User: The target is aspartyl-tRNA amidotransferase from Chloroflexota, possibly one domain of it.

Target sequence: MKSGDTVKRDTLRMLVASVKNAWMAKQSDLTEADVLGVVSKEVKRRLESIDAFKKGNRADLVSKEEAEMAILQAYLPKQMSHDEVVAAVKEVIGAVGAKGPGDKGRVMQQLMPNLKGKADGKAINDVVTQLLSQ

Starting minibinder: RQPVYEIAVDAARAKNDSDVPPEFREPYRLFVRAMERDDAAEAIRIGDAILEGASGDRDSPFYALMFDLTYAAYKRLPGADVEAFVRRFGR

Predicted structure:
Amino acid sequence: MKSGDTVKRDTLRMLVASVKNAWMAKQSDLTEADVLGVVSKEVKRRLESIDAFKKGNRADLVSKEEAEMAILQAYLPKQMSHDEVVAAVKEVIGAVGAKGPGDKGRVMQQLMPNLKGKADGKAINDVVTQLLSQ
Amino acid sequence: RQPVYEIAVDAARAKNDSDVPPEFREPYRLFVRAMERDDAAEAIRIGDAILEGASGDRDSPFYALMFDLTYAAYKRLPGADVEAFVRRFGR
């Protein structure tokens, strides 16, 4: 039966292997963005599994996936809170003079360089849609 | 230091002693210490020696771990011959 230390060990071993495989496949040095991309992909896989296990009422499996996800997230940039995302979006809406949903593309274009890797892309998109509908 | 090396160091420190074959426990401990000190040249020397000694079972989880960790040390050290490492210890 696995302990919490075992989950961390197995997750980190998987991550090292995933990063090494990306290195070998690219046949050149990975950039920092490449490494963050590998980590982000592994986090996304856990999010998808959590959703599926919740629908199947498997709280035991959800807990395991959540523990693995937390370990992976330690290697990503500090994630913005919802309030921080809202504040950043409001600043950009003001800066580009956005008035409504038709301006979403302009808002996203200006916003994404500052938020890449710091917040979930779907969460950012949802906040922009919500705020432009006010 | 590079994010991939940090991940490798953390993975090496997170080992359970039962995961390391008894004959490699002391060399593995020294390997981890070298990684923690950012002494990639020493980590490579020890990693290569462990991989050579473990080459009788290249499919073992321990061999796979050592290959991945030593690979990270090779990528950390400027001028290290990563292609030769992969040819010698890879599949």

All structures and outcomes here come from computation, and none from laboratory measurement.

The first candidate changes the binder's K to Q at position 15, in a loop where the lysine only grazes the target's R9 and R13. How does it fare?

Reply: It scores far above the start and becomes the working design. Q15 rests against both arginines and hydrogen-bonds to R13, while the binder's V4 and A11 gain contacts with target V35 and V16, respectively. A neutral amide can probably settle beside positive charges that repel a lysine.

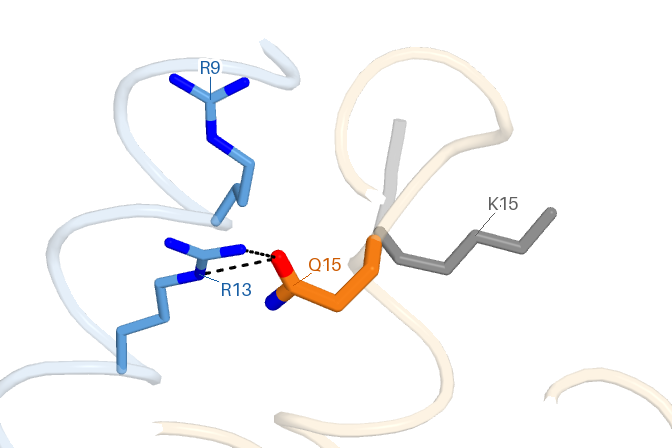
K to Q at position 15, with the old side chain gray, the new one orange, and target R9 and R13 blue. Here and below, any dashes link polar atoms that lie close in one sampled model; a bond that most other predictions lack is treated as absent in the text.

User: In helix 4, the binder's D68 touches target A17 and forms a salt bridge with K20. What about D to S at position 68?

Reply: That candidate is predicted to bind more weakly, so D68 stays. Serine touches target V16 and K20 but makes no salt bridge, and the binder's Q15 loses its packing against R13. The missing charge pair is the likely cost.

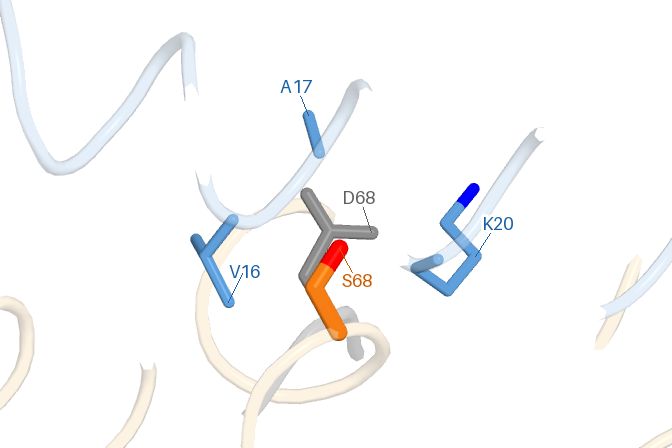
D to S at position 68, with target V16, A17 and K20.

User: And V to K at position 86, where the helix 5 valine lies against the target's M24?

Reply: By the score it is inferior, and the valine is kept. Lysine still reaches M24, so the contacts alone don't explain the drop. A charged side chain may be a poorer neighbour for the nonpolar methionine.

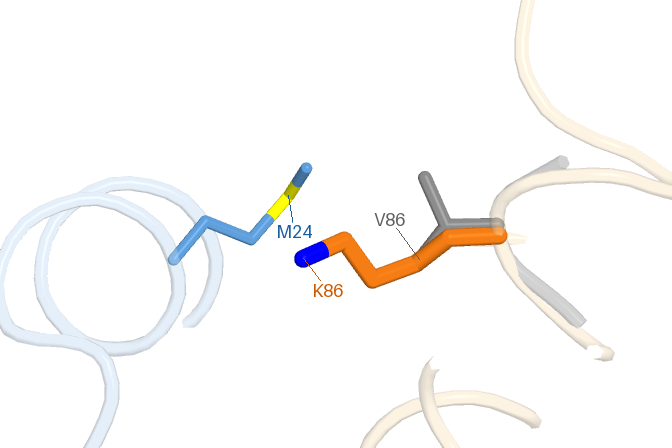
V to K at position 86, with target M24.

User: The binder's loop residue Q2 has no lasting contact with the target. What does Q to M at position 2 do?

Reply: It scores about level with the working design and is not carried forward. Methionine finds no stable partner either, so its nonpolar character presumably goes unused.

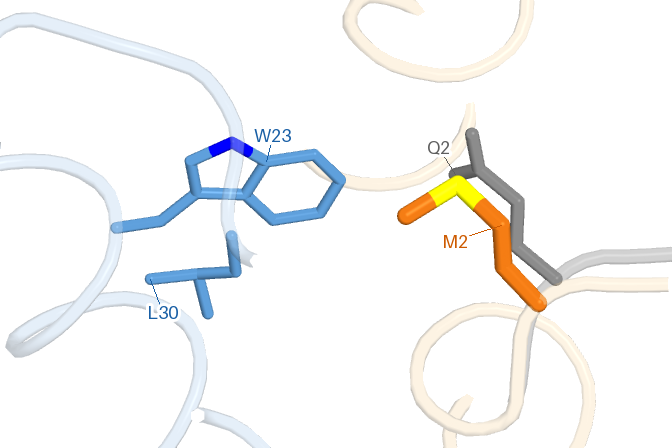
Q to M at position 2, with target W23 and L30.

User: How about D to Q at position 19? This loop aspartate lies against the target's R9 and forms a salt bridge with it.

Reply: Predicted binding is about the same, and D19 remains. Glutamine still touches R9 but trades the salt bridge for a hydrogen bond to target R13. The binder's L69 picks up target V16, while its Q15 stops packing against R13. These gains and losses may cancel.

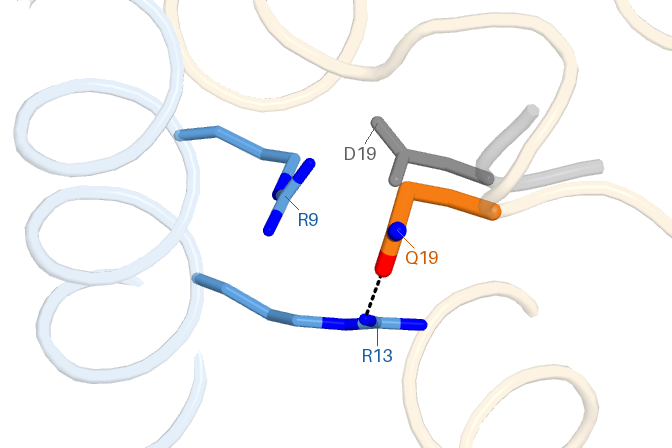
D to Q at position 19, with target R9 and R13.

User: In helix 1, the binder's A11 sits against target L12 and V16. What happens with A to F at position 11?

Reply: The model makes this candidate less likely to bind, so alanine stays. The ring keeps both contacts and adds target R13, but the binder's V4 loses target V19 and W23, and its I7 loses V16. The extra bulk may shift helix 1, at a net cost in this design.

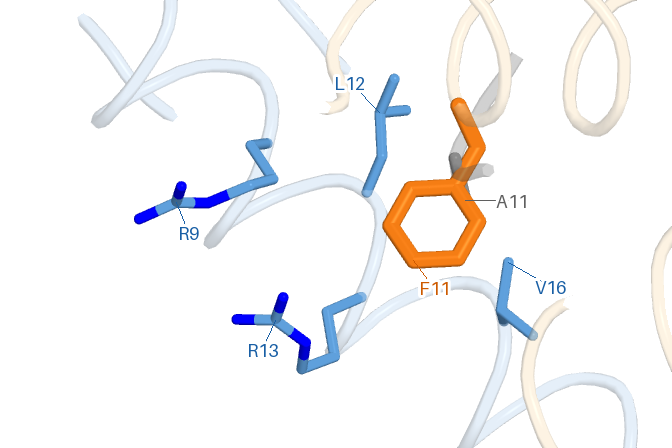
A to F at position 11, with target R9, L12, R13 and V16.

User: Next is K to R at position 75, in helix 4. The lysine leans on the target's W23 and forms a salt bridge with its D29.

Reply: Neither version is clearly superior by the score, and K75 is retained. Arginine makes the same contacts, which suggests that either long, positive side chain can lie along the tryptophan and reach the aspartate.

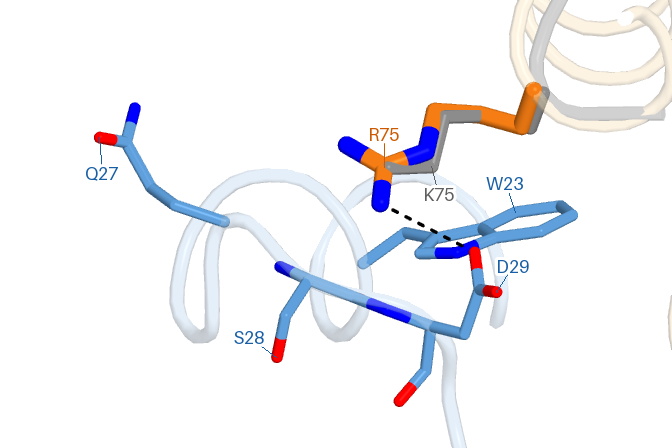
K to R at position 75, with target W23, Q27, S28 and D29.

User: What of I to L at position 7? The helix 1 isoleucine nestles against the target's L15, V16 and Y75.

Reply: This candidate scores far below the working design, which keeps I7. Leucine touches the same residues, though the binder's A11 loses target V16. That hardly accounts for so large a drop. Possibly this nonpolar patch fits the shape of isoleucine, which branches closer to the backbone.

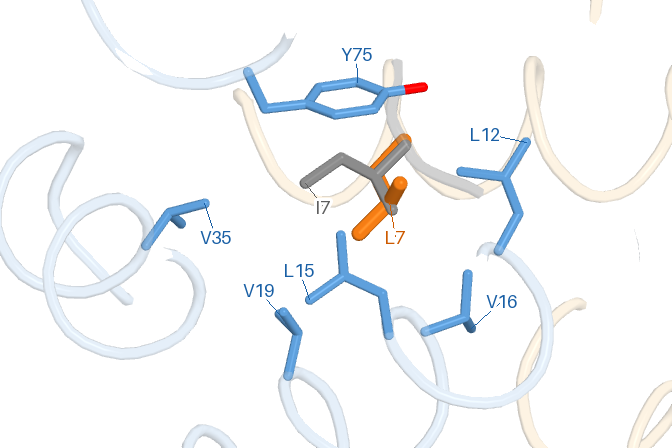
I to L at position 7, with target L12, L15, V16, V19, V35 and Y75.

User: In the working design, P3 at the start of helix 1 touches the target's E32. What comes of P to L at position 3?

Reply: It is predicted to bind more tightly, and L3 joins Q15 in the working design. Leucine reaches target V35, L36 and Y75, while the binder's V4 gives up V35. The longer side chain probably covers this hydrophobic surface more fully than proline can.

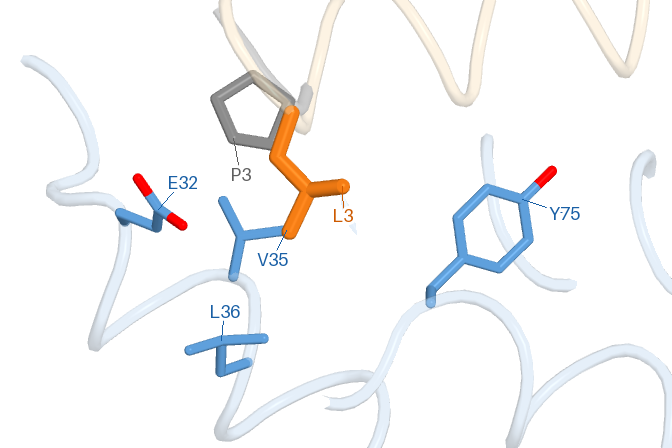
P to L at position 3, with target E32, V35, L36 and Y75.

User: Next door, the binder's Q2 still has no regular partner on the target. What about Q to P at position 2?

Reply: The score hardly moves, so glutamine stays. Proline makes no persistent contact either. As with methionine, the side chain here seems to contribute little to the interface.

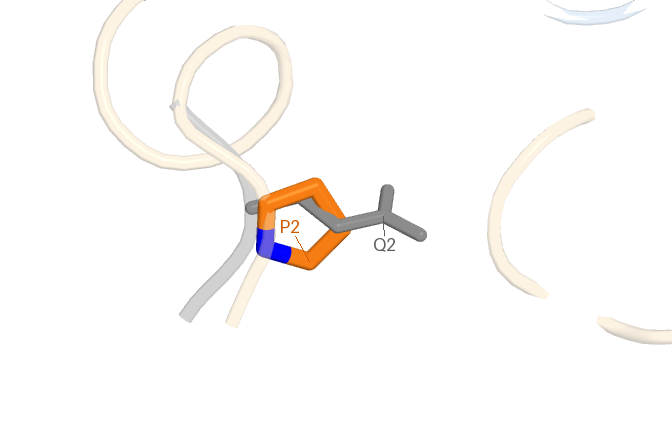
Q to P at position 2, with no target residue near enough to be drawn.

User: With L3 in place, how does A to F at position 11 fare? The alanine still touches target L12 and V16.

Reply: This time it is about as likely to bind as the working design, by the model, and is not adopted. Phenylalanine again adds target R13 and costs the binder's V4 and I7 the same contacts. Now, however, the binder's L3 gains a backbone hydrogen bond to target E32. A better anchored helix end may offset the disturbance.

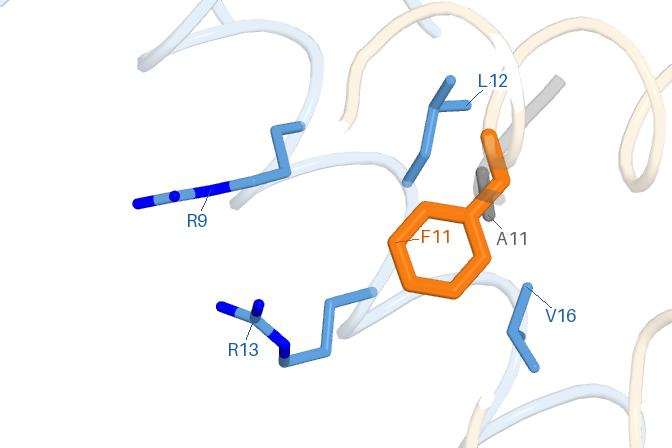
A to F at position 11, with target R9, L12, R13 and V16.

User: And K to R at position 75 on this working design, where the lysine still meets target W23 and D29?

Reply: Again the two score alike, and lysine is kept. Arginine preserves the packing against W23 and the salt bridge to D29, so the two residues appear interchangeable here.

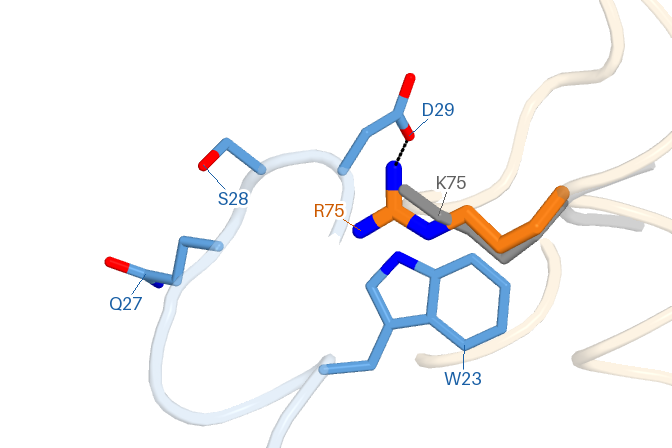
K to R at position 75, with target W23, Q27, S28 and D29.

User: Suppose the replacement is A to L at position 11, changing the alanine that sits on target L12 and V16.

Reply: Predicted binding is essentially unchanged, and A11 stays. Like phenylalanine, leucine adds target R13 while the binder's V4 loses V19 and W23 and its I7 loses V16. In return, the binder's L3 gains the backbone hydrogen bond to target E32, and V4 reaches target V35. Bulk here seems to rearrange contacts without a net benefit.

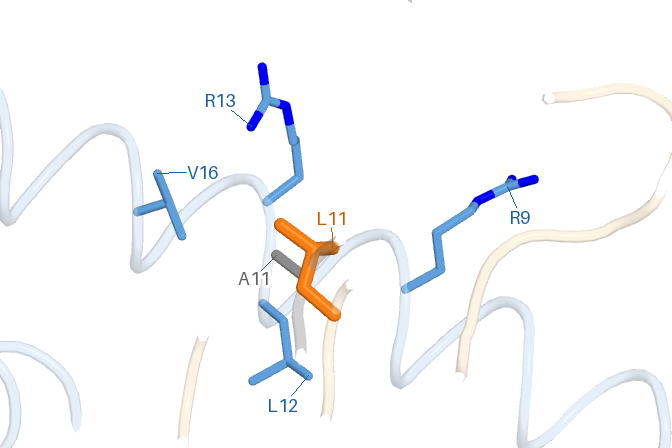
A to L at position 11, with target R9, L12, R13 and V16.

User: The binder's V4, in helix 1, contacts target V19 and W23. What does V to A at position 4 do?

Reply: It is superior by the score, so the working design now carries A4 with L3 and Q15. Alanine touches target W23 and V35 but not V19. The binder's L3 gains the backbone hydrogen bond to target E32, and its A72 now meets W23. The smaller side chain may let both helices settle closer to the target.

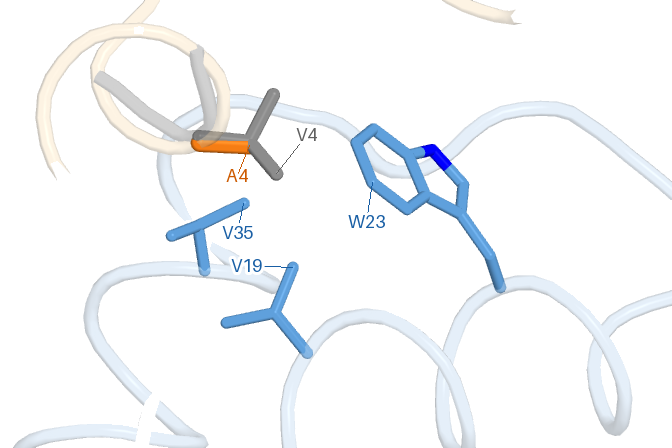
V to A at position 4, with target V19, W23 and V35.

User: What about Y to D at position 71? This helix 4 tyrosine lies across the target's K20, W23 and M24.

Reply: The candidate is predicted to bind far worse, and Y71 is retained. Aspartate only brushes K20. The binder's A4 also loses target W23 and V35, and its A11 loses V16. The ring probably supplies a broad packing surface that steadies the wider interface, which a short charged group cannot do even beside a lysine.

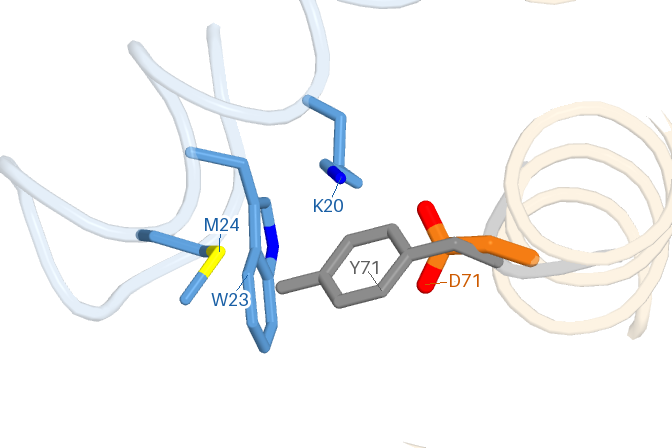
Y to D at position 71, with target K20, W23 and M24.

User: In the same helix, the binder's F67 rests on target K20. How does F to Y at position 67 compare?

Reply: It scores on a par with the working design, which keeps F67. Tyrosine rests on K20 too, and its hydroxyl apparently adds little.

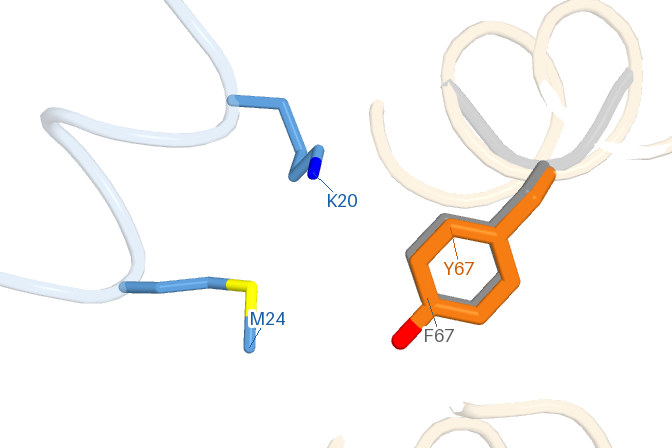
F to Y at position 67, with target K20 and M24.

User: Which design ranks highest overall?

Reply: The one combining K to Q at position 15, P to L at position 3 and V to A at position 4. It scores far above the start, and its interface is predicted with confidence.

Its sequence: RQLAYEIAVDAARAQNDSDVPPEFREPYRLFVRAMERDDAAEAIRIGDAILEGASGDRDSPFYALMFDLTYAAYKRLPGADVEAFVRRFGR

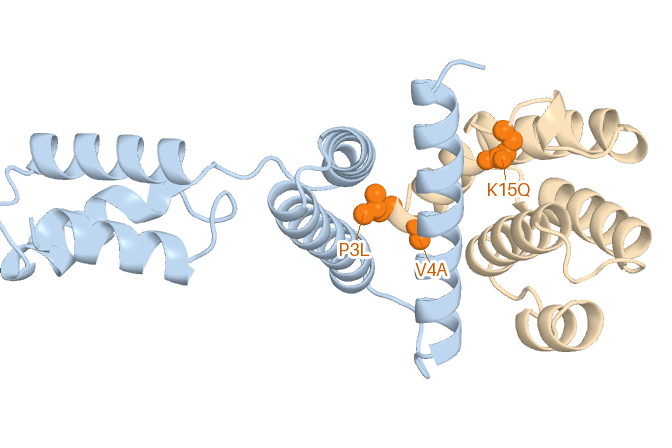
The whole final complex, with the target pale blue, the binder pale orange and side chains that differ from the start as orange spheres.

User: What does this target want from a binder?

Reply: The predictions favor closely fitted nonpolar side chains on binder helix 1: leucine at 3 against target V35, L36 and Y75, a small alanine at 4 beside W23 and V35, and isoleucine at 7 against L15, V16 and Y75. Alanine suffices at 11, where larger residues score level or lower. The binder's D10 hydrogen-bonds to target Y75, though no candidate tests it.

On helix 4, they favor tyrosine at 71 across target K20, W23 and M24, aspartate at 68 to pair with K20, and lysine or arginine at 75 for W23 and D29. Beside the target's R9 and R13, they strongly prefer neutral glutamine to lysine at 15. Positions 2, 19 and 67 tolerate the replacements tried.

The predictions argue most against lysine at 15, leucine at 7 and trading the ring at 71 for aspartate, and also against serine at 68 and lysine at 86.